Minibinder design against the Chishiuella sp. S8 family serine peptidase

Target sequence: MKKIFILSAIIFGLFSCSTNKKTKEKQLTENKDLNYVKNSLIINYDPEIGNEELLKQIEKYGAKIDYKYENFNSVAITIPENKKLEDAEKFFKNVKGVSLISKNYIMKLD

Starting binder: SDNKEVSLPSGGIPIKLLKKLIKMEPDEAIKEFMNFIREKYKDDEEIQKILEKVSEEKLRESYKEIFEKGDPNMRANFLMMVLAQIENQ

Co-folded model of the target and the binder:
Amino acid sequence: MKKIFILSAIIFGLFSCSTNKKTKEKQLTENKDLNYVKNSLIINYDPEIGNEELLKQIEKYGAKIDYKYENFNSVAITIPENKKLEDAEKFFKNVKGVSLISKNYIMKLD
Amino acid sequence: SDNKEVSLPSGGIPIKLLKKLIKMEPDEAIKEFMNFIREKYKDDEEIQKILEKVSEEKLRESYKEIFEKGDPNMRANFLMMVLAQIENQ
Repeated sequence: MKKIFILSAIIFGLFSCSTNKKTKEKQLTENKDLNYVKNSLIINYDPEIGNEELLKQIEKYGAKIDYKYENFNSVAITIPENKKLEDAEKFFKNVKGVSLISKNYIMKLD
Repeated sequence: SDNKEVSLPSGGIPIKLLKKLIKMEPDEAIKEFMNFIREKYKDDEEIQKILEKVSEEKLRESYKEIFEKGDPNMRANFLMMVLAQIENQ
């Protein structure tokens, strides 16, 4: 069962199938108020499966490992400039052991 | 901005709080971070069960390693990713 809530309720009033979000589409929602590094991802993996396949696929994809968060089962990577971030997200989502993917957000400190 | 509810997706962390946490000493930051999550989700039984499984000590260890790198963006992204993992378990 797939549910999407859209703030444009006035326009959707005619089609409205008021739906609750009980789906897993809440995994990682992009924060639109933050900038992010356009060619970087942070990937979380299941510790029971480990990261061996993920690391192989990172190398195969031509990506660079920027940092390993070993105690938190995550890795930050930079993808090649000639590849789209969205394509990389889709590719790594299908890698065995990967549980979540996040953008590398930029925090503006004053 | 700081005067609006932070428009973080899916019950994220307020930007103002995140900025405070990444400037704090690591042990205090993780303590306050976990307290924030416990309070935010105090009525969410599934998340409370997940929080029982979270190793705060492992979080502290990882955050200290990141803190030694000196990059506030690494600290902020670490905290946001941890929160996202808790919210999506």

Every structure and binding effect described here comes from computational prediction, not measurement.

Round 1. The edit is I15Q, in binder helix 1, where isoleucine packs against target L34. The computed result is tighter binding, and the variant becomes the incumbent. Q15 only grazes target N31, D33 and L34, but the binder repositions, bringing its S62 and E65 against target N71, F72 and Y69. The gain may come from these distant contacts.

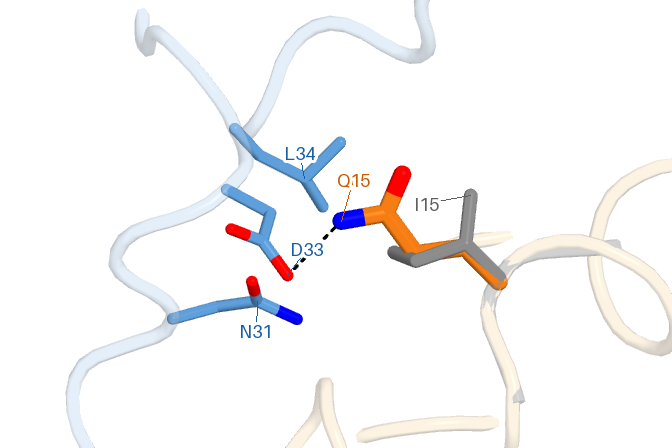
I15Q beside target N31, D33 and L34, with the old side chain gray, the new one orange and target residues blue. Here and below, any dashes link polar atoms that lie close in one sampled model; only those that persist from model to model count as bonds in the text.

Round 2. A84L enlarges a helix 5 alanine that just reaches target L28. Put simply, the binder is predicted to stick less tightly, so A84 stays. Leucine meets target K26, L28 and L100, but the pose moves, and binder E65 and K69 lose packing on target E70 and Y69. Those losses may outweigh the local gain.

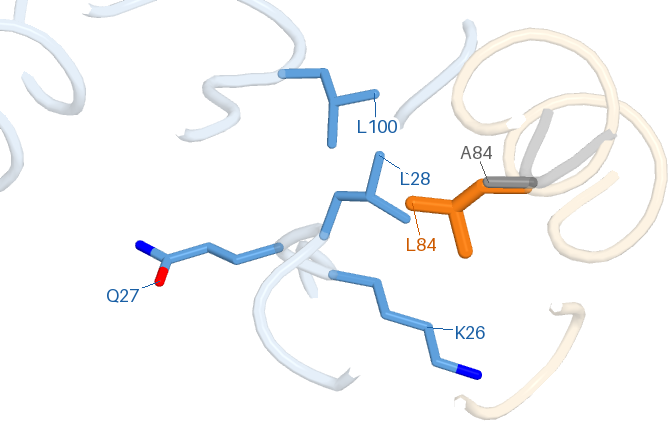
A84L with target K26, Q27, L28 and L100.

Round 3. M74W replaces a helix 5 methionine lying against target I42, Y69 and F72. What it produces in the model is much weaker binding, and it is dropped. Tryptophan trades target F72 for A76, while binder S62 loses its hold on target N71 and F72. A rigid ring probably fits here less well than flexible methionine.

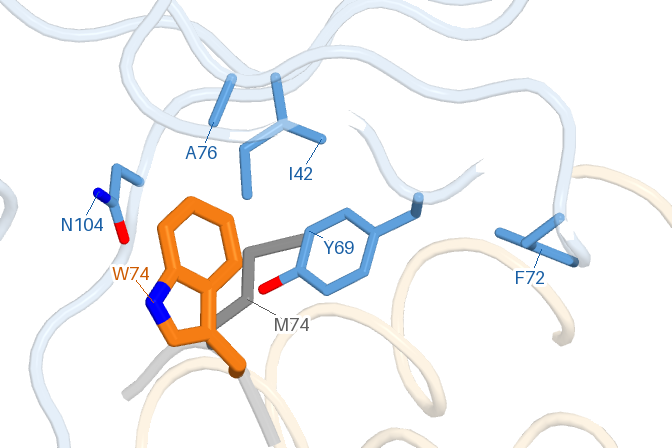
M74W among target I42, Y69, F72, A76 and N104.

Round 4. I22R, M81V and A84S come together. Binder I22 and A84 skim target M107 and L28 respectively, while M81 packs on target I42, F72, L100 and S102. Weaker binding is computed, and the incumbent stands. R22 reaches target L109 and S84 still skims L28, but V81 loses I42 and S102. Valine may be too short, though its effect is not isolated.

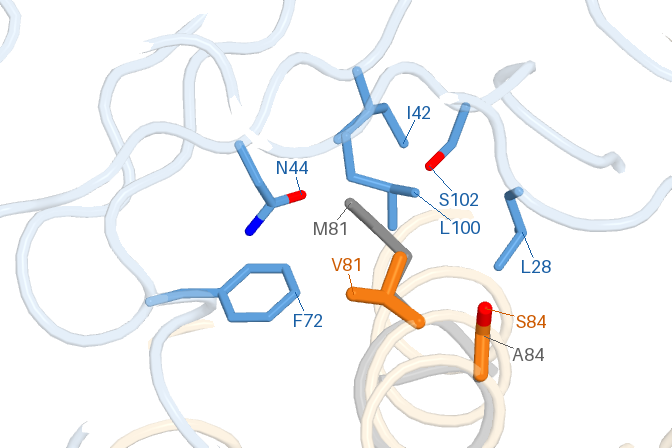
M81V and A84S with target L28, I42, F72, L100 and S102.

Round 5. N73Q lengthens a helix 5 asparagine that rests on target I106 and hydrogen-bonds to the M107 backbone. The binder is expected to stick far less tightly, and N73 is retained. The model cannot place this variant with confidence. Glutamine offers the same amide one carbon farther out, which suggests that the backbone bond depends on exact reach.

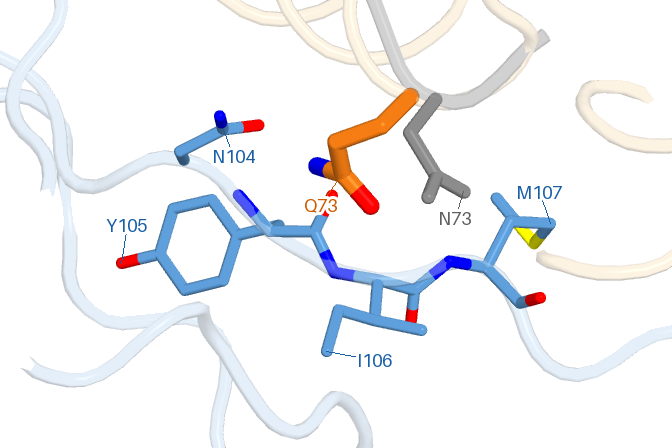
N73Q overlaid on the earlier pose, near target N104 through M107.

Round 6. L18R and K53Q change a helix 1 leucine packed on target M107 and a helix 3 lysine grazing target I6. The pair produces much weaker predicted binding and is discarded. R18 touches target L34 and M107, and Q53 meets L14, but binder K19 and E65 lose hydrogen bonds to the target backbone. A charge may sit poorly between the hydrophobic L34 and M107, although either edit could be responsible.

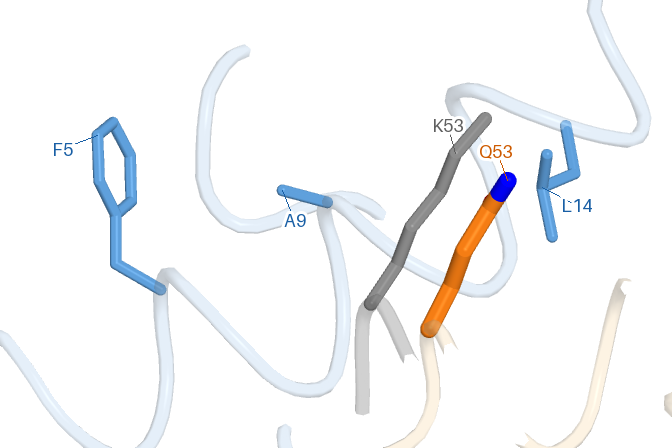
K53Q near target F5, A9 and L14.

Round 7. S55G alters a loop serine brushing target I6 and L7, and I66V shortens a helix 4 residue packed on target Y69 and F72. Binding is computed to tighten, and both edits enter the incumbent. G55 has no stable contact, while V66 keeps both aromatic partners. The contacts do not explain the gain.

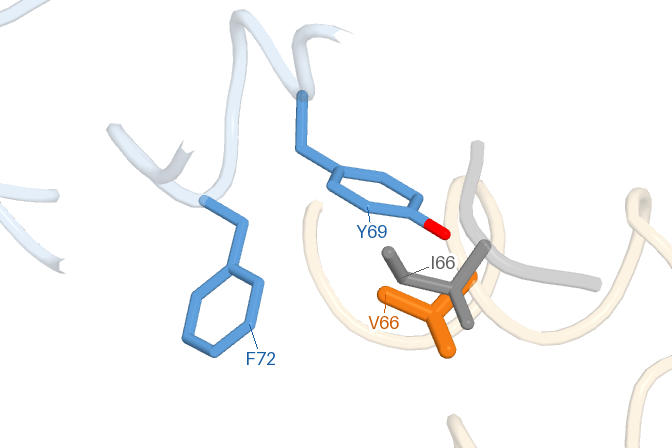
I66V against target Y69 and F72.

Round 8. L59Q makes polar a helix 4 leucine that packs on target I11. The binder is predicted to stick about as before, and the incumbent is unchanged. Glutamine makes no lasting contact, so the packing on I11 seems to contribute little.

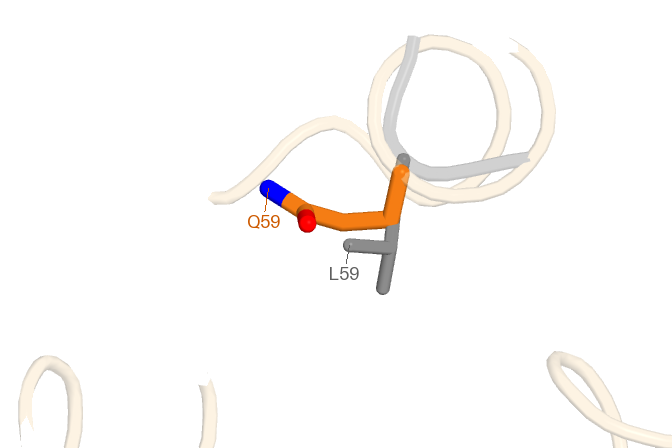
L59Q with the old binder overlaid on the new pose and no target residue close enough to show.

Round 9. The edits are P9N, K58L and M80I. Binder P9 skims target N31 through D33, K58 has no regular partner, and M80 packs on target L34 and Y105. The set yields weaker modelled binding and is not kept. The backbone of binder N9 hydrogen-bonds to target D33 and L58 grazes target I4 and L7, but I80 only brushes its neighbours. Looser packing at 80 is one possible cause.

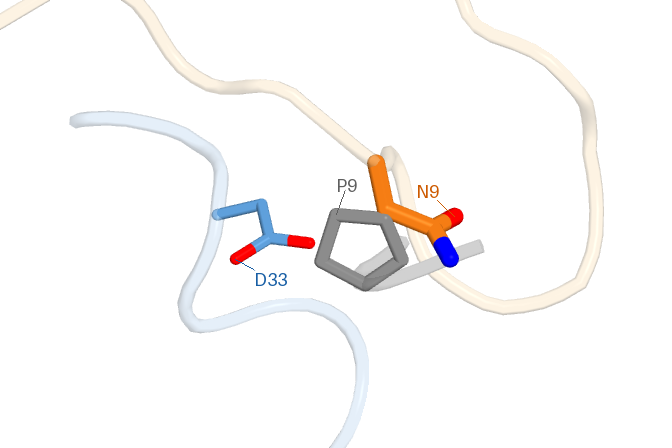
P9N beside target D33, with the old binder overlaid on the new pose.

Round 10. S10G and G55D change two loop residues, one just touching target N31 and the other without a steady partner. Computed binding is essentially unaltered, so neither is adopted. Neither new residue holds a contact, although binder P9 now meets target T29. Both positions appear peripheral.

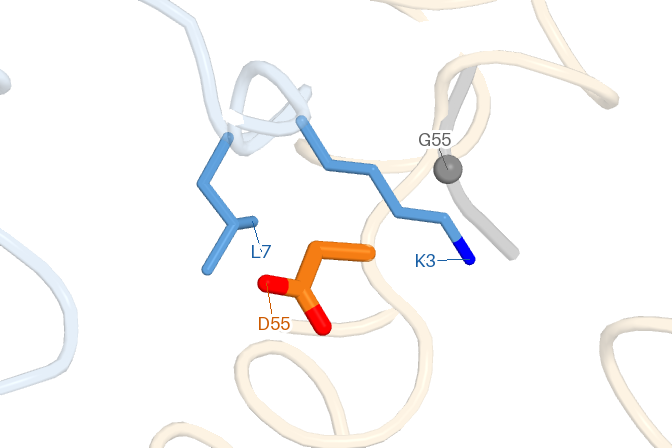
G55D near target K3 and L7.

Round 11. K53N, L59F and E65K are combined. Binder K53 and L59 pack on target F15 and I11 respectively. E65, in helix 4, lies on target Y69 and N71 and hydrogen-bonds to the backbone of E70, N71 and F72. The binder is predicted to stick much less tightly, and the incumbent remains. N53 loses contact, F59 moves to target F72, and K65 merely grazes target Y67. Lysine cannot accept hydrogen bonds as glutamate does, a likely contributor.

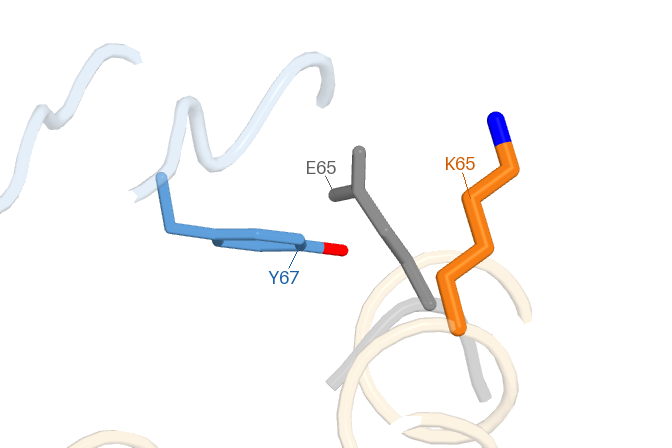
E65K near target Y67, with the old binder overlaid on the new pose.

Round 12. K49S and K58R change lysines with no stable target contact, while E65D shortens the glutamate bonded to the target's E70–F72 backbone. Together they produce far weaker predicted binding and are set aside. S49 brushes target I4 and R58 packs on F12, but D65 only skims Y69. Aspartate keeps the charge yet loses the bonds, so length probably matters too, though E65D is not tested alone.

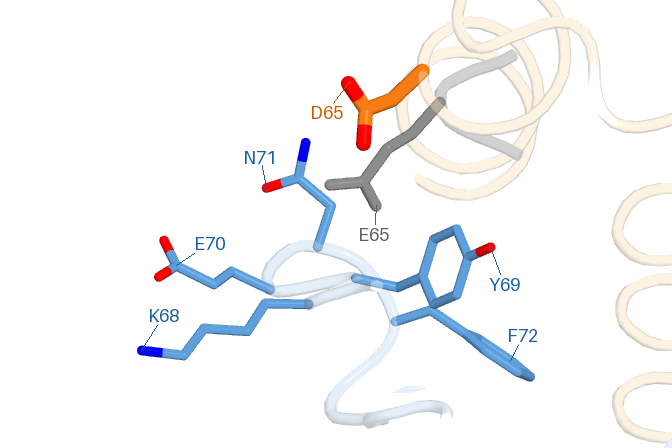
E65D beside target K68 through F72.

Round 13. M81W replaces the helix 5 methionine seated on target I42, F72, L100 and S102. Much weaker binding is computed, and M81 stays. Tryptophan adds packing on target I10 and a hydrogen bond to N44, but gives up I42 and S102. Valine loses the same two in round 4, suggesting that methionine's long, unbranched shape suits this site.

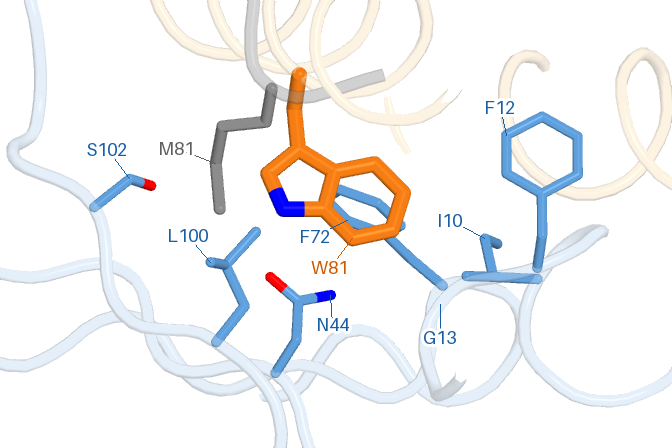
M81W among target I10, N44, F72, L100 and S102.

Round 14. K23R changes a helix 1 lysine at the fringe of target L109 and D110. The binder is expected to stick about as tightly as before, and the edit is not carried forward. Arginine hydrogen-bonds to the L109 backbone, but a bond at the target's presumably mobile chain end may be worth little.

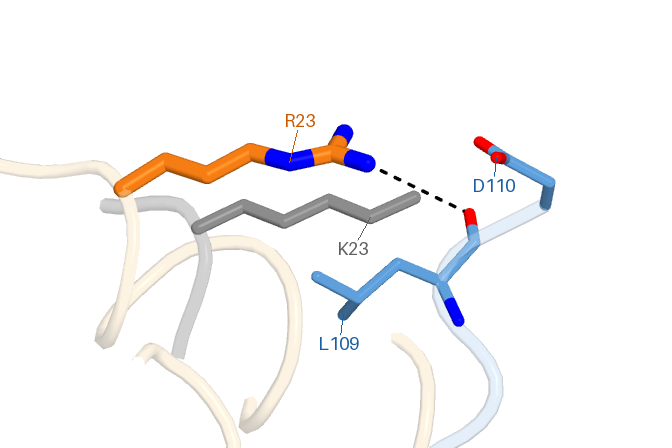
K23R beside target L109 and D110.

Round 15. S62A changes a helix 4 serine that packs on target N71 and F72 and bonds to the N71 backbone. It comes with A76F, at a helix 5 alanine touching target M107. The pair gives tighter modelled binding and joins the incumbent. A62 loses the bond but keeps the packing, while F76 spreads across target L34, Y105, I106 and M107. Covering that hydrophobic patch plausibly helps, though the edits are not separated.

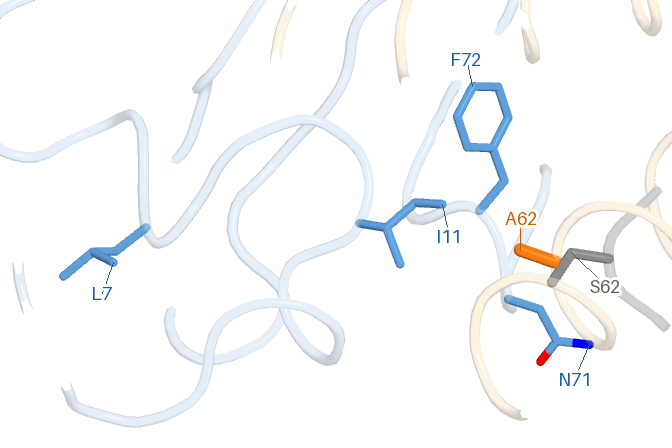
S62A with target L7, I11, N71 and F72.

Round 16. N73E, F76V and N77F all fall in helix 5. Binder N73 bonds to the target M107 backbone, F76 covers the hydrophobic patch, and N77 packs on target I42 and bonds to N104 and the Y105 backbone. Computed binding is far weaker, and the incumbent holds. No reliable placement emerges. Neither glutamate nor phenylalanine can donate asparagine's hydrogen bonds, and valine offers less surface, so all three may contribute.

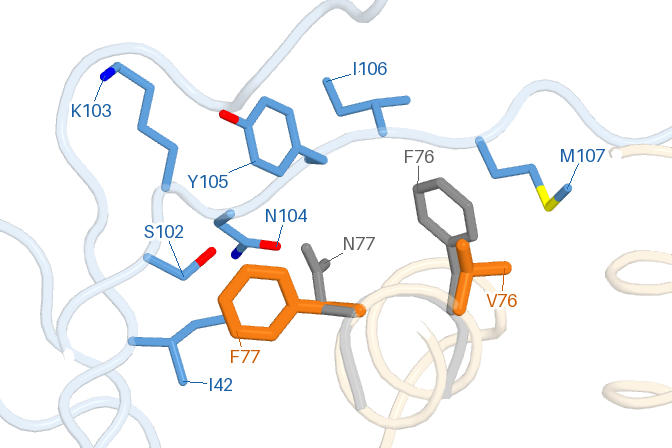
N77F and F76V overlaid on the earlier pose, with target I42 and S102 through M107.

Round 17. The edits are I50F, V66S and N77R. Binder I50 has no steady partner, V66 packs on target Y69 and F72, and N77 bonds to target N104 and Y105. The binder is predicted to stick much less tightly, and all three are dropped. F50 and S66 hold no contacts, R77 packs on target I42, Y69 and N104 without the old bonds, and binder E65 loses target Y69 and E70. Lost hydrophobic packing and lost bonds could both matter.

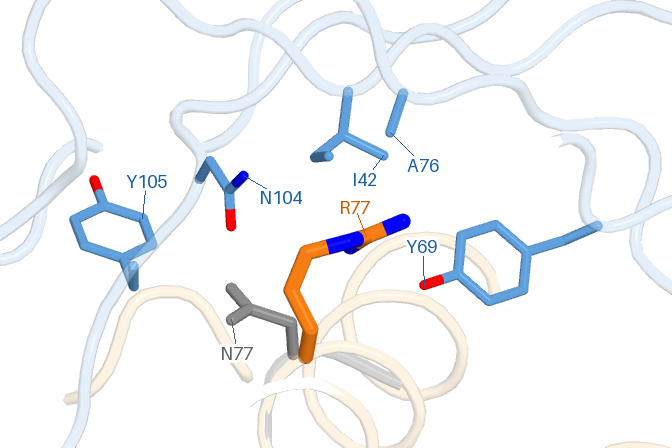
N77R among target I42, Y69, A76, N104 and Y105, with the old binder overlaid on the new pose.

Round 18. G55D, V66F and A84W change a loop glycine with no steady contact, the valine on target Y69 and F72, and the alanine now packed on target L28. They produce tighter predicted binding and form the new incumbent. D55 grazes target K3, while F66 and W84 keep their predecessors' partners. Binder K69 gains hydrogen bonds to target K68 and Y69, and V82 reaches F72. Larger rings may cover these hydrophobic residues better, but neither is tested alone.

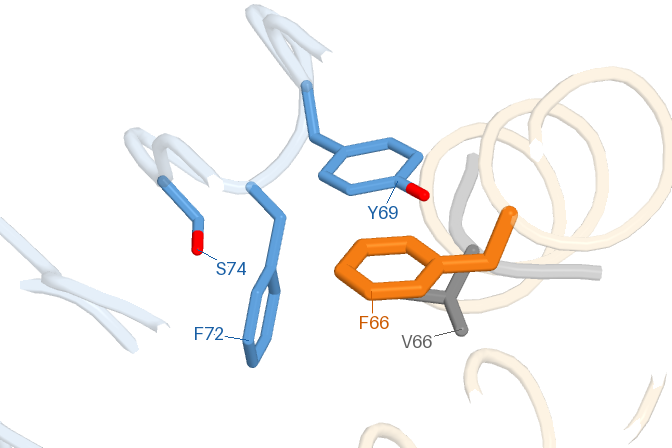
V66F with target Y69, F72 and S74.

Round 19. L59I, G70A and W84V alter a leucine now without steady contact, a loop glycine skimming target Y67 and Y69, and the tryptophan on target L28. Far weaker binding is computed, so none is kept. I59 brushes target I11, A70 still skims Y69, and V84 swaps L28 for L100. Binder K69 loses its bonds to target K68 and Y69. The loop may need glycine's flexibility, or the missing tryptophan may matter.

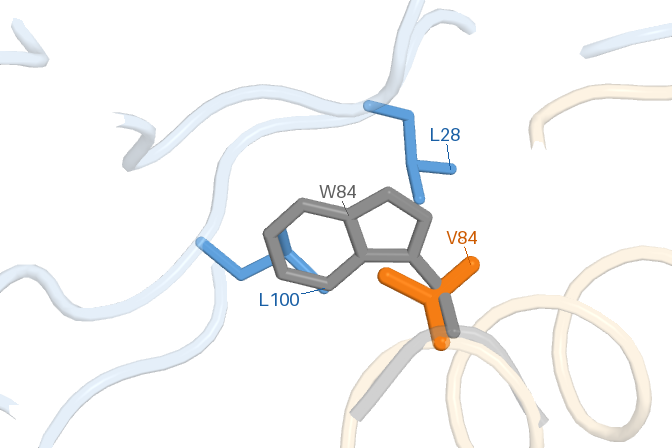
W84V with target L28 and L100, the old binder overlaid on the new pose.

The best design is the round 18 incumbent, which differs from the start by I15Q, S55D, S62A, I66F, A76F and A84W. It has a confidently modelled interface and far tighter predicted binding than the starting binder.

Final binder: SDNKEVSLPSGGIPQKLLKKLIKMEPDEAIKEFMNFIREKYKDDEEIQKILEKVDEEKLREAYKEFFEKGDPNMRFNFLMMVLWQIENQ

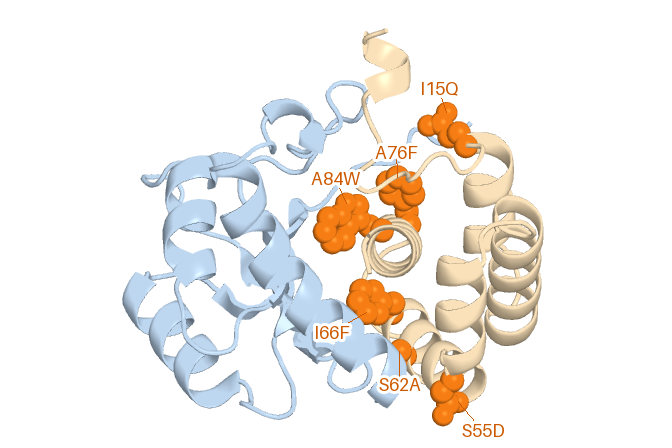
The final complex, with the target pale blue, the binder pale orange and side chains that differ from the start as orange spheres.

The predictions favor a binder that pairs hydrophobic packing with well-placed hydrogen bonds to the target backbone. Helix 5 carries much of this, with asparagines at 73 and 77 bonding along target N104–M107, flexible methionines at 74 and 81 against target I42, and phenylalanine at 76 over target L34, Y105 and M107. Helix 4 supplies glutamate at 65 for the backbone around target E70 and N71, and a hydrophobic residue at 66 for target Y69 and F72. The best design also has binder L18 on target M107, W84 on target L28, and a K69–G70 loop beside target Y67–Y69.

The predictions argue against lengthening N73, putting tryptophan at 74 or 81, or putting leucine at 84. From combined edits, and so less certainly, they also disfavor replacing E65 or N77, shortening M81, or making 66 polar. Binder positions 10, 23 and 55 appear tolerant. Added contacts alone do not ensure tighter predicted binding, since edits shift the whole pose and can cost contacts elsewhere.